User: How does this 65-residue minibinder sit on its target, F-BOX WITH WD-40 2 from Artemisia annua?

Target: MNHVVKRNNDFESEKYLKELRMPMSSITDQMVVTHIKPLPNLTTLDISYCFKITRKGIEAFGNQCKSLVKLRRNMPPPFDAYCPPIDDSETKAIAETMPNLTQIYLCFGQFGNIGLSEVLNKCKSLTHLDIQGSWNVESEGDIEERCKRLEHFQDPWVNYENDFCDSNDDESEEESESD

Starting design: MISSLFLDIFKALSEEYPDVDSDDYDDVYLRYETEDGVKYVTLRFDFKEGKVVEVIEIDIEELEE

The two are predicted to dock like this:
């Protein structure tokens, strides 16, 4: 009786799948490419902390999951003094295959302004963006202005207290709220 | 019922990592919506056992609001 486990006969369960979350999964790009099937009504995908997923896996999800509106792809904070090099491949895959996203969570990503711009250009219904800890993003007029128009925008520097990327000038932000 | 997609993925995981880490689980959280209500499914894959070792299904019999 505890945990209320019930068995359901679901005909064509993939058609009814709305949310798929597999944070910290060991799934690889190749497993996704090989096994993904159309999930026509999937609206929410969480692949945060999936270290063996890269551009190819994200493309495979996006190509088969055309109704995605919410994506979580958060990664852990990097090692203290480490600031990873710019890599826009995941944001390019997101922009190319998931244009209907309204909510994107890409904390501690490796993308920079080019990748972010591609997402903003392609995901025209975007209302919520969280890129906390994505330290390769620099403050720029066009991108900064576009992000600030969103209903919710968590920029790379706010709420990540103490472990700024050393290659960034932390006094260049638009306000005095960075600490 | 576990979707054939996830059975195929877990089989691939078992073949890729037959003895890599005996303490690791992959948890998959699913939400289905039908005209009859909402169903939550949690699957737990055990790398040591090479199979799904826990399935939790919860049906909520409410219409969408």
């Amino acid at each position: 009786m505890n945990h209320v486990v019930k068995r359901n006969n679901d005909f064509e369960s993939e058609k009814y799948l709305k949310e798929l979350r597999m944070p910290m999964s060991s799934i690889t790009d190749q497993m996704v490419v090989t096994h993904i099937k159309p999930l026509p009504n999937l609206t929410t995908l969480d692949i945060s902390y999936c270290f063996k997923i890269t551009r190819k896996g994200i493309e495979a999800f996006g190509n088969q999951c055309k109704s995605l509106v919410k994506l979580r792809r958060n990664m852990p904070p990097p090692f203290d003094a480490y600031c990873p090099p710019i890599d826009d491949s995941e944001t390019k895959a997101i922009a190319e295959t998931m244009p209907n996203l309204t909510q994107i969570y890409l904390c501690f990503g490796q993308f920079g302004n080019i990748g972010l711009s591609e997402v903003l250009n392609k995901c025209k219904s975007l209302t919520h963006l969280d890129i906390q800890g994505s330290w390769n993003v620099e403050s720029e007029g066009d991108i900064e202005e576009r992000c600030k128009r969103l209903e919710h925008f968590q920029d790379p520097w706010v709420n990540y207290e103490n472990d700024f990327c050393d290659s960034n000038d932390d006094e260049s932000e638009e306000e005095s709220e960075s600490d | 019922m576990i979707s054939s997609l996830f059975l195929d993925i877990f089989k691939a995981l078992s073949e890729e990592y037959p003895d890599v880490d005996s303490d690791d689980y992959d948890d998959v959280y699913l939400r289905y919506e039908t005209e009859d209500g909402v169903k939550y499914v949690t699957l737990r894959f055990d790398f040591k056992e090479g199979k799904v070792v826990e399935v939790i299904e919860i049906d909520i019999e409410e219409l969408e609001e």

Model: The binder's first strand pairs with the target's backbone along Tyr16 to Arg21. Its first helix lies against target Leu17, Leu20, Ile27, Met31 and His35, with binder Ser4 hydrogen-bonding to target Lys37. All structures and outcomes here are computed predictions, so real binding may differ.

User: What affinity change is expected from the binder mutations Y29F and R31N?

Model: A large decrease, with no reliable placement of the binder. Binder Tyr29 originally rests on target Arg21 and Pro23, while binder Arg31 forms a salt bridge with target Glu19. Neutral asparagine cannot keep that bridge, though the lost tyrosine hydroxyl may also matter.

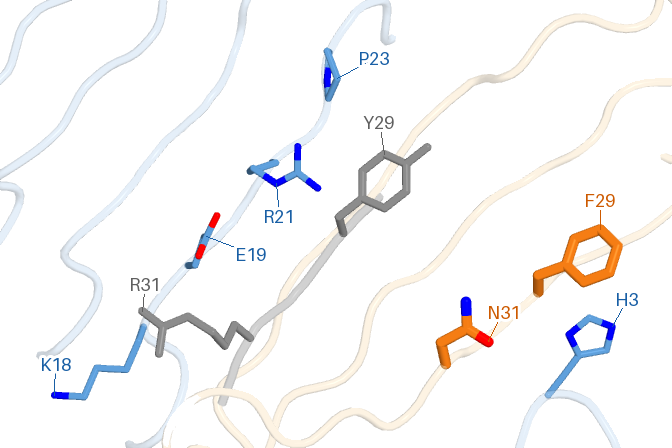
R31N and Y29F overlaid on the earlier pose, with old side chains gray, new ones orange, and target residues including Glu19, Arg21 and Pro23 blue. Each close-up shows one of several predicted models, with close polar atoms joined by dashes; a bond that most other predictions lack is treated as absent in the text.

User: I'm worried A12L with E16M might wreck binding. Should I be?

Model: Yes, binding is predicted to worsen sharply. Binder Ala12 and Glu16 both touch target Met31, but the variant has no convincing docked arrangement. Greasier side chains might seem suited to methionine, yet leucine may need more room than there is.

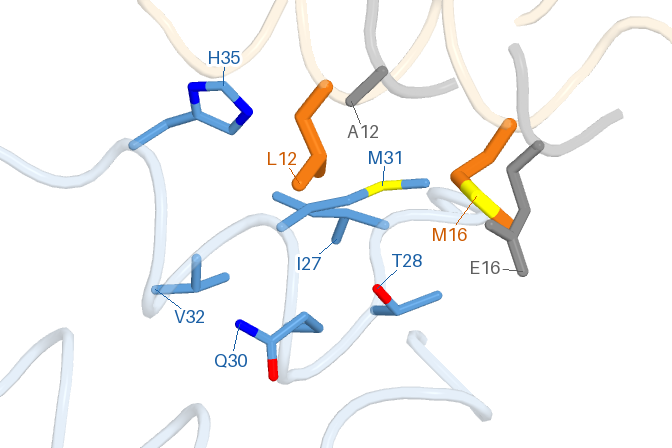
A12L and E16M overlaid on the earlier pose, with target Ile27, Met31 and His35.

User: Is weaker binding expected with I9L and L13M?

Model: No, better binding is predicted, and this becomes the working design. Binder Leu9 keeps isoleucine's contacts with target Ile27 and His35 and adds Met31. Binder Met13 stays on target Met31 but leaves Ser26, whose backbone now hydrogen-bonds to binder Tyr17. Together, the reshaped hydrophobic side chains probably fit this patch better.

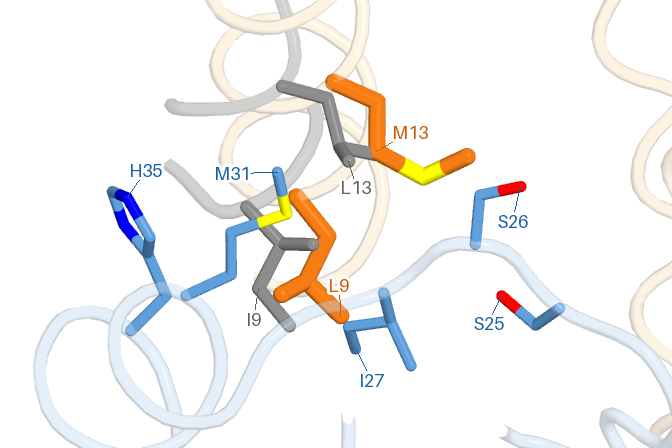
I9L and L13M with target Ser26, Ile27, Met31 and His35.

User: Might adding E16Q and V55L be expected to make it bind more poorly?

Model: Yes, poorer binding is expected. Binder Gln16 touches target Met31 as glutamate does, and binder position 55 has no lasting target contact either way. The contacts don't explain the decline.

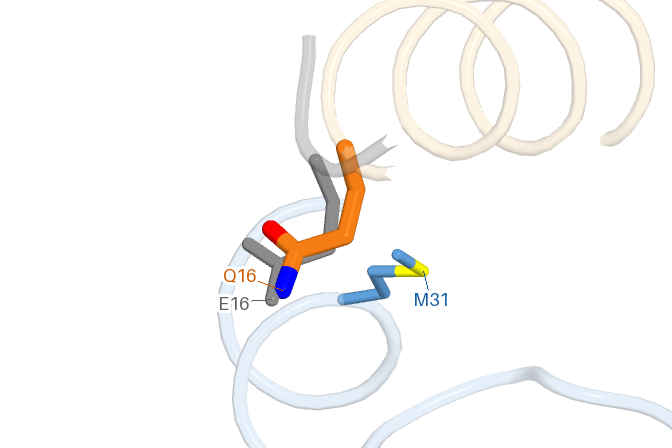
E16Q with target Met31.

User: What is the expected affinity change for I2S with A12D?

Model: A steep decrease. Binder position 2, previously free of the target, only grazes its Asp10, while binder Asp12 loses alanine's contact with target Met31. The binder shifts, perhaps because a carboxylate suits that nonpolar spot poorly.

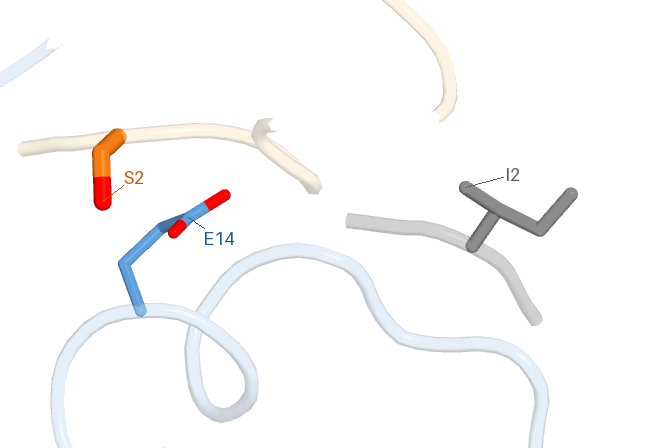
I2S with target Glu14, the old binder overlaid on the new pose.

User: Should I worry about E16Q with Y25P?

Model: Yes, predicted binding is much worse. The binder moves, and its Ala12 and Gln16 lose target Met31. Binder position 25 makes no stable contact before or after, but proline may distort the pairing strand.

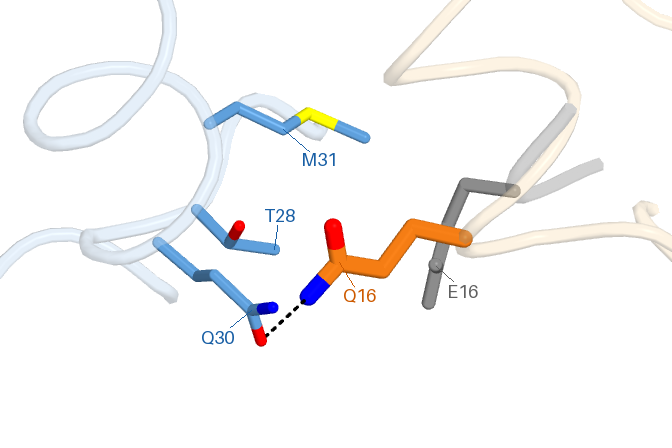
E16Q with target Thr28, Gln30 and Met31.

User: Would L5D with R31K be expected to bind less well than the working design?

Model: Yes, far weaker binding is predicted. Binder Lys31 preserves arginine's backbone bonds and salt bridge to target Glu19. Binder Leu5, however, nestles against target His35, Ile36 and Leu39, whereas aspartate ends up against target Lys37 and near Glu14 in a shifted pose. Lost hydrophobic packing and charge repulsion are plausible causes.

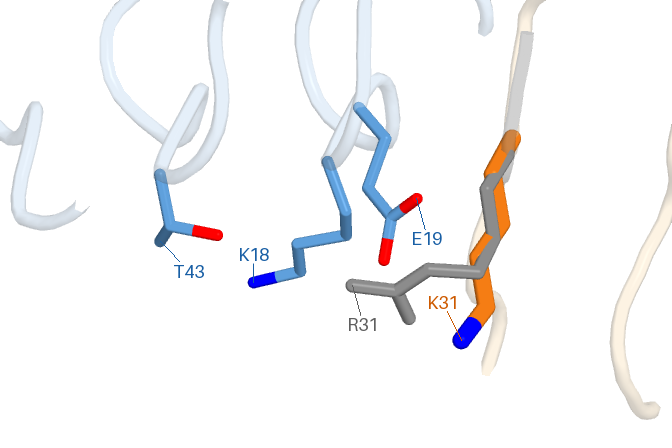
R31K with target Lys18, Glu19 and Thr43.

User: Might A12Y with D27E be predicted to bind more poorly?

Model: Yes, much poorer binding is expected. Binder position 27 still only brushes target Arg21 and Met22, while binder Tyr12 loses target Met31 as the pose changes. The ring may be too bulky for alanine's place.

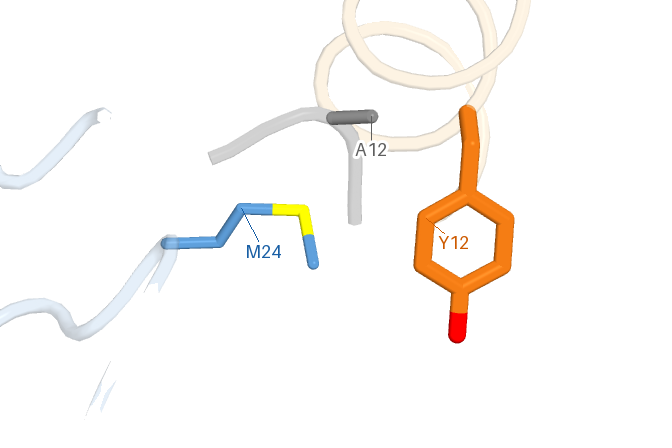
A12Y with target Met24, the old binder overlaid on the new pose.

User: How is affinity expected to change with D26Q and E57L?

Model: It is predicted to fall sharply. Binder Gln26 retains aspartate's hydrogen bonds to target Ser25 and Ser26, and binder position 57 stays off the interface. Helix contacts rearrange, with target Lys37 trading binder Ser4 for Asp8, but no clear cause emerges.

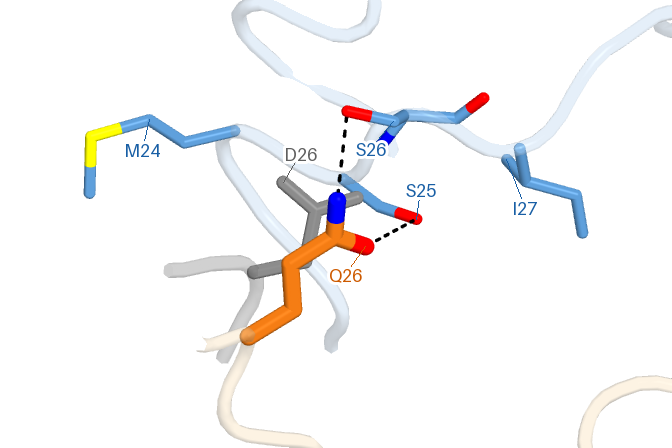
D26Q with target Ser25 and Ser26.

User: I'm worried about Y17H with Y29A. Should I be?

Model: Yes, modelled binding worsens greatly. Binder His17 loses tyrosine's hydrogen bonds to target Ser26 and Lys52. Binder Ala29 keeps the backbone pairing with target Arg21 but no longer reaches Pro23. Either missing tyrosine could be responsible.

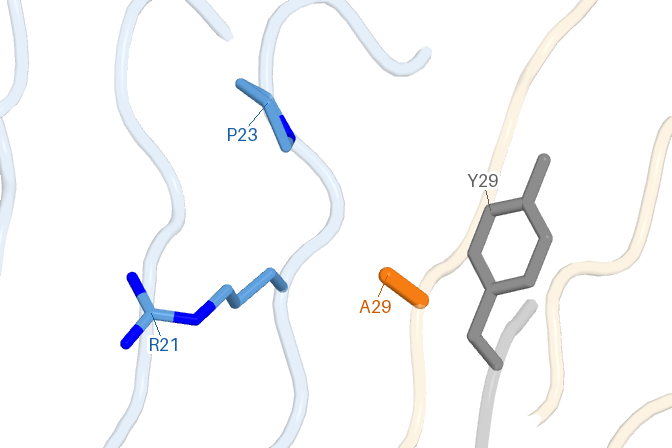
Y29A with target Arg21 and Pro23.

User: Is weaker binding expected from S4R with Y32V?

Model: Yes, much weaker binding is predicted. Binder Arg4 loses serine's hydrogen bond to target Lys37, which may repel it. Binder Val32 keeps target Tyr16 but loses Leu17, presumably lacking the aromatic ring's reach.

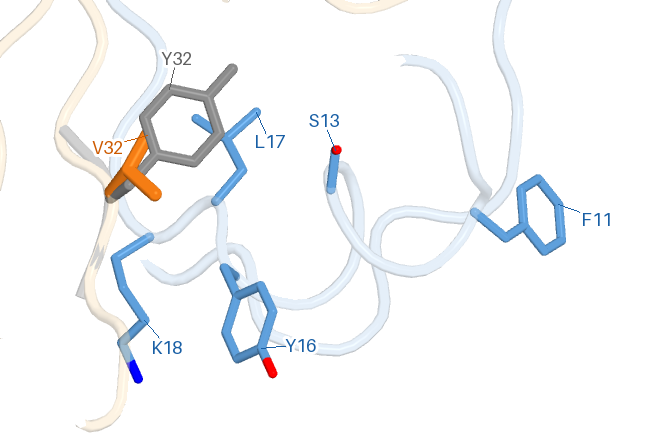
Y32V with target Ser13, Tyr16 and Leu17.

User: Might L5Y with A12D be expected to bind more poorly?

Model: Yes, a large loss is expected. Binder Tyr5 leaves leucine's patch for target Ser13, and binder Asp12 gives up target Met31, merely skimming His35. The binder repositions, suggesting its helix no longer fits.

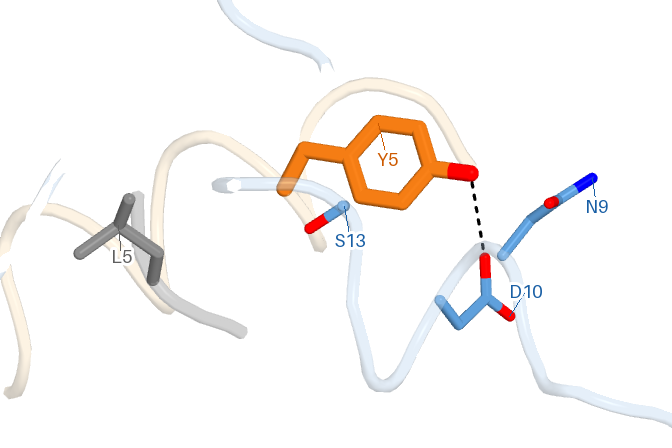
L5Y with target Asn9, Asp10 and Ser13, the old binder overlaid on the new pose.

User: What affinity change is expected for L5D with Y17F?

Model: A large decrease. The binder shifts, its Asp5 again abandoning leucine's packing and approaching the like charge of target Glu14. Binder Phe17 touches target Met31 but lacks the hydroxyl for bonding to target Ser26 and Lys52.

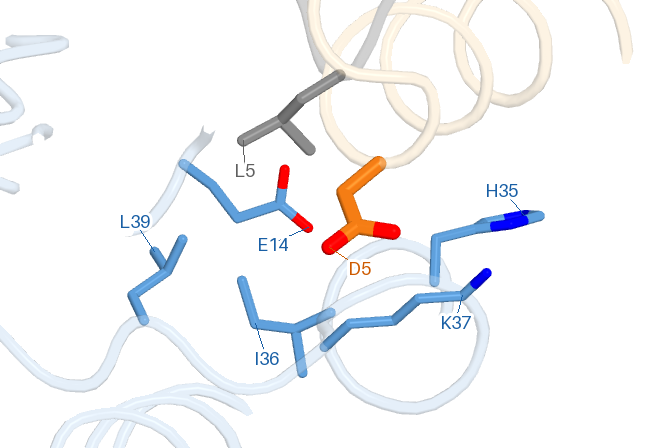
L5D with target Glu14, His35, Ile36 and Leu39.

User: Should I fear that E33K with E57Y wrecks binding?

Model: Yes, predicted binding drops steeply, leaving no trustworthy pose. Binder Glu33 pairs with target Tyr16's backbone and lies against Lys18, which could repel an incoming lysine. Binder Glu57 has no regular target partner, but its mutation may contribute.

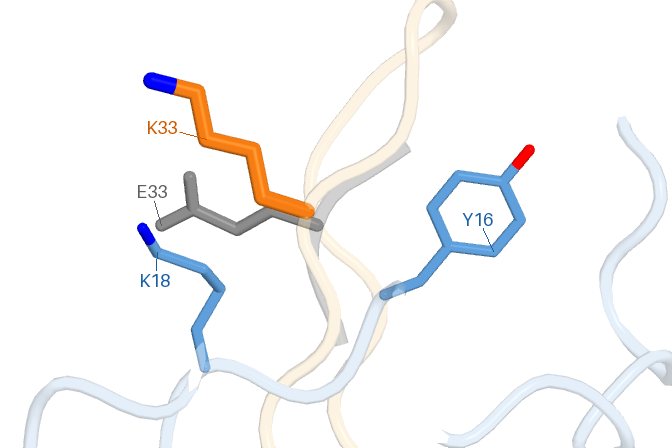
E33K with target Tyr16 and Lys18.

User: Would S4I with L5K be expected to bind less well?

Model: Yes, far weaker binding is predicted. Both positions disengage as the binder moves. Isoleucine cannot replace serine's hydrogen bond to target Lys37, and charged lysine probably suits target Ile36 and Leu39 poorly.

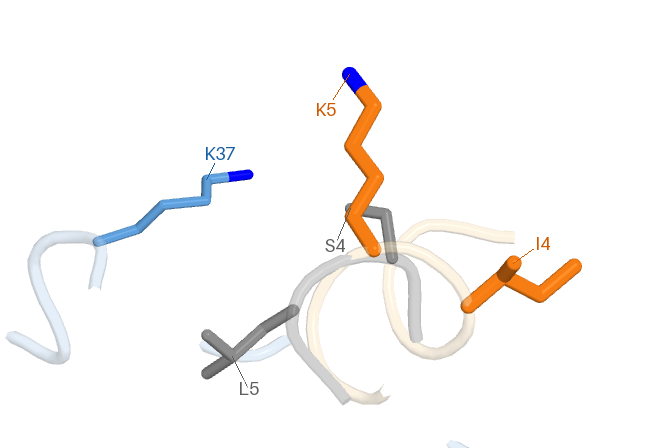
L5K and S4I with target Lys37, the old binder overlaid on the new pose.

User: Might A12L with Y32E be predicted to bind more poorly?

Model: Yes, much poorer binding is expected, and the binder's placement is uncertain. Leucine may crowd target Met31 where alanine fits, while glutamate replaces the ring lying on target Tyr16 and Leu17 with a charge.

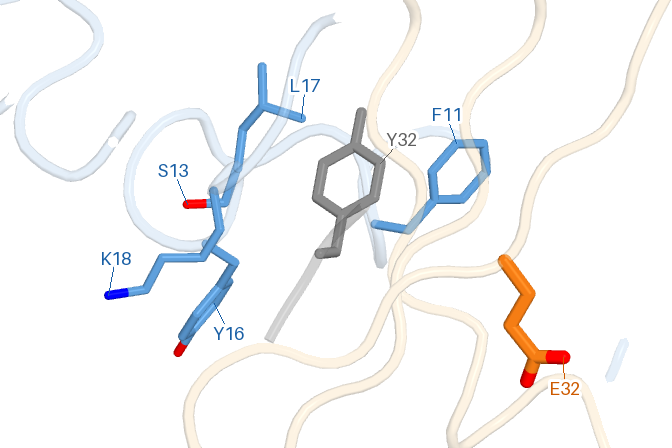
Y32E overlaid on the earlier pose, with target Tyr16 and Leu17.

User: What is the expected affinity change for R31K with E61I?

Model: An increase, so both join the working design. Like arginine, binder Lys31 bonds to the backbone of target Lys18 and Glu19 and keeps the salt bridge. Binder position 61 has no persistent contact either way, so the contacts leave the gain unexplained. It does suggest that L5D drives the loss when paired with R31K.

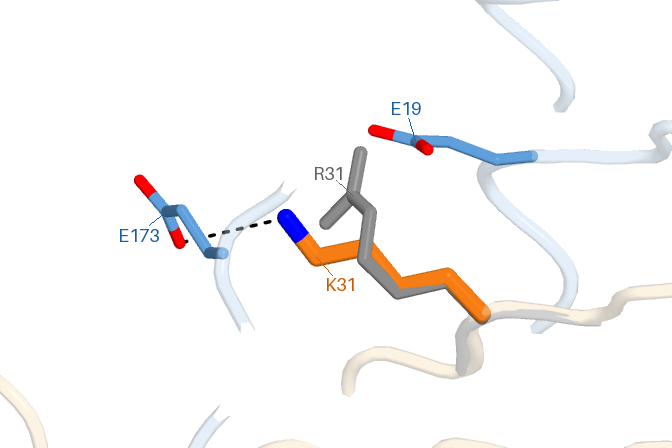
R31K with target Glu19 and Glu173, the old binder overlaid on the new pose.

User: Which design is best overall?

Model: The one carrying I9L, L13M, R31K and E61I, predicted to bind far better than the start: MISSLFLDLFKAMSEEYPDVDSDDYDDVYLKYETEDGVKYVTLRFDFKEGKVVEVIEIDIIELEE

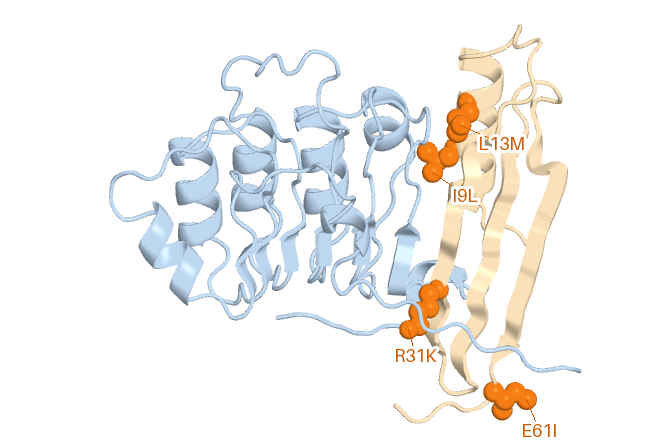
The final complex, with the target pale blue, the binder pale orange and the mutated side chains as orange spheres.

User: So what does this target want from a binder?

Model: The mutations come in pairs, so individual preferences are inferences. On the binder's helix, the predictions favor Ser4 for hydrogen bonding, a small Ala12, and hydrophobic Leu5, Leu9 and Met13 covering target Ile27, Met31, His35 and Leu39. Just beyond it, binder Tyr17 offers a hydroxyl to target Ser26.

Along the binder's strand, they favor intact backbone pairing, tyrosines at 29 and 32 against target Pro23, Tyr16 and Leu17, a positive residue at 31 facing target Glu19, and glutamate at 33 beside target Lys18. They disfavor charge or an aromatic ring at binder position 5, bulk or charge at 12, and proline in the pairing strand.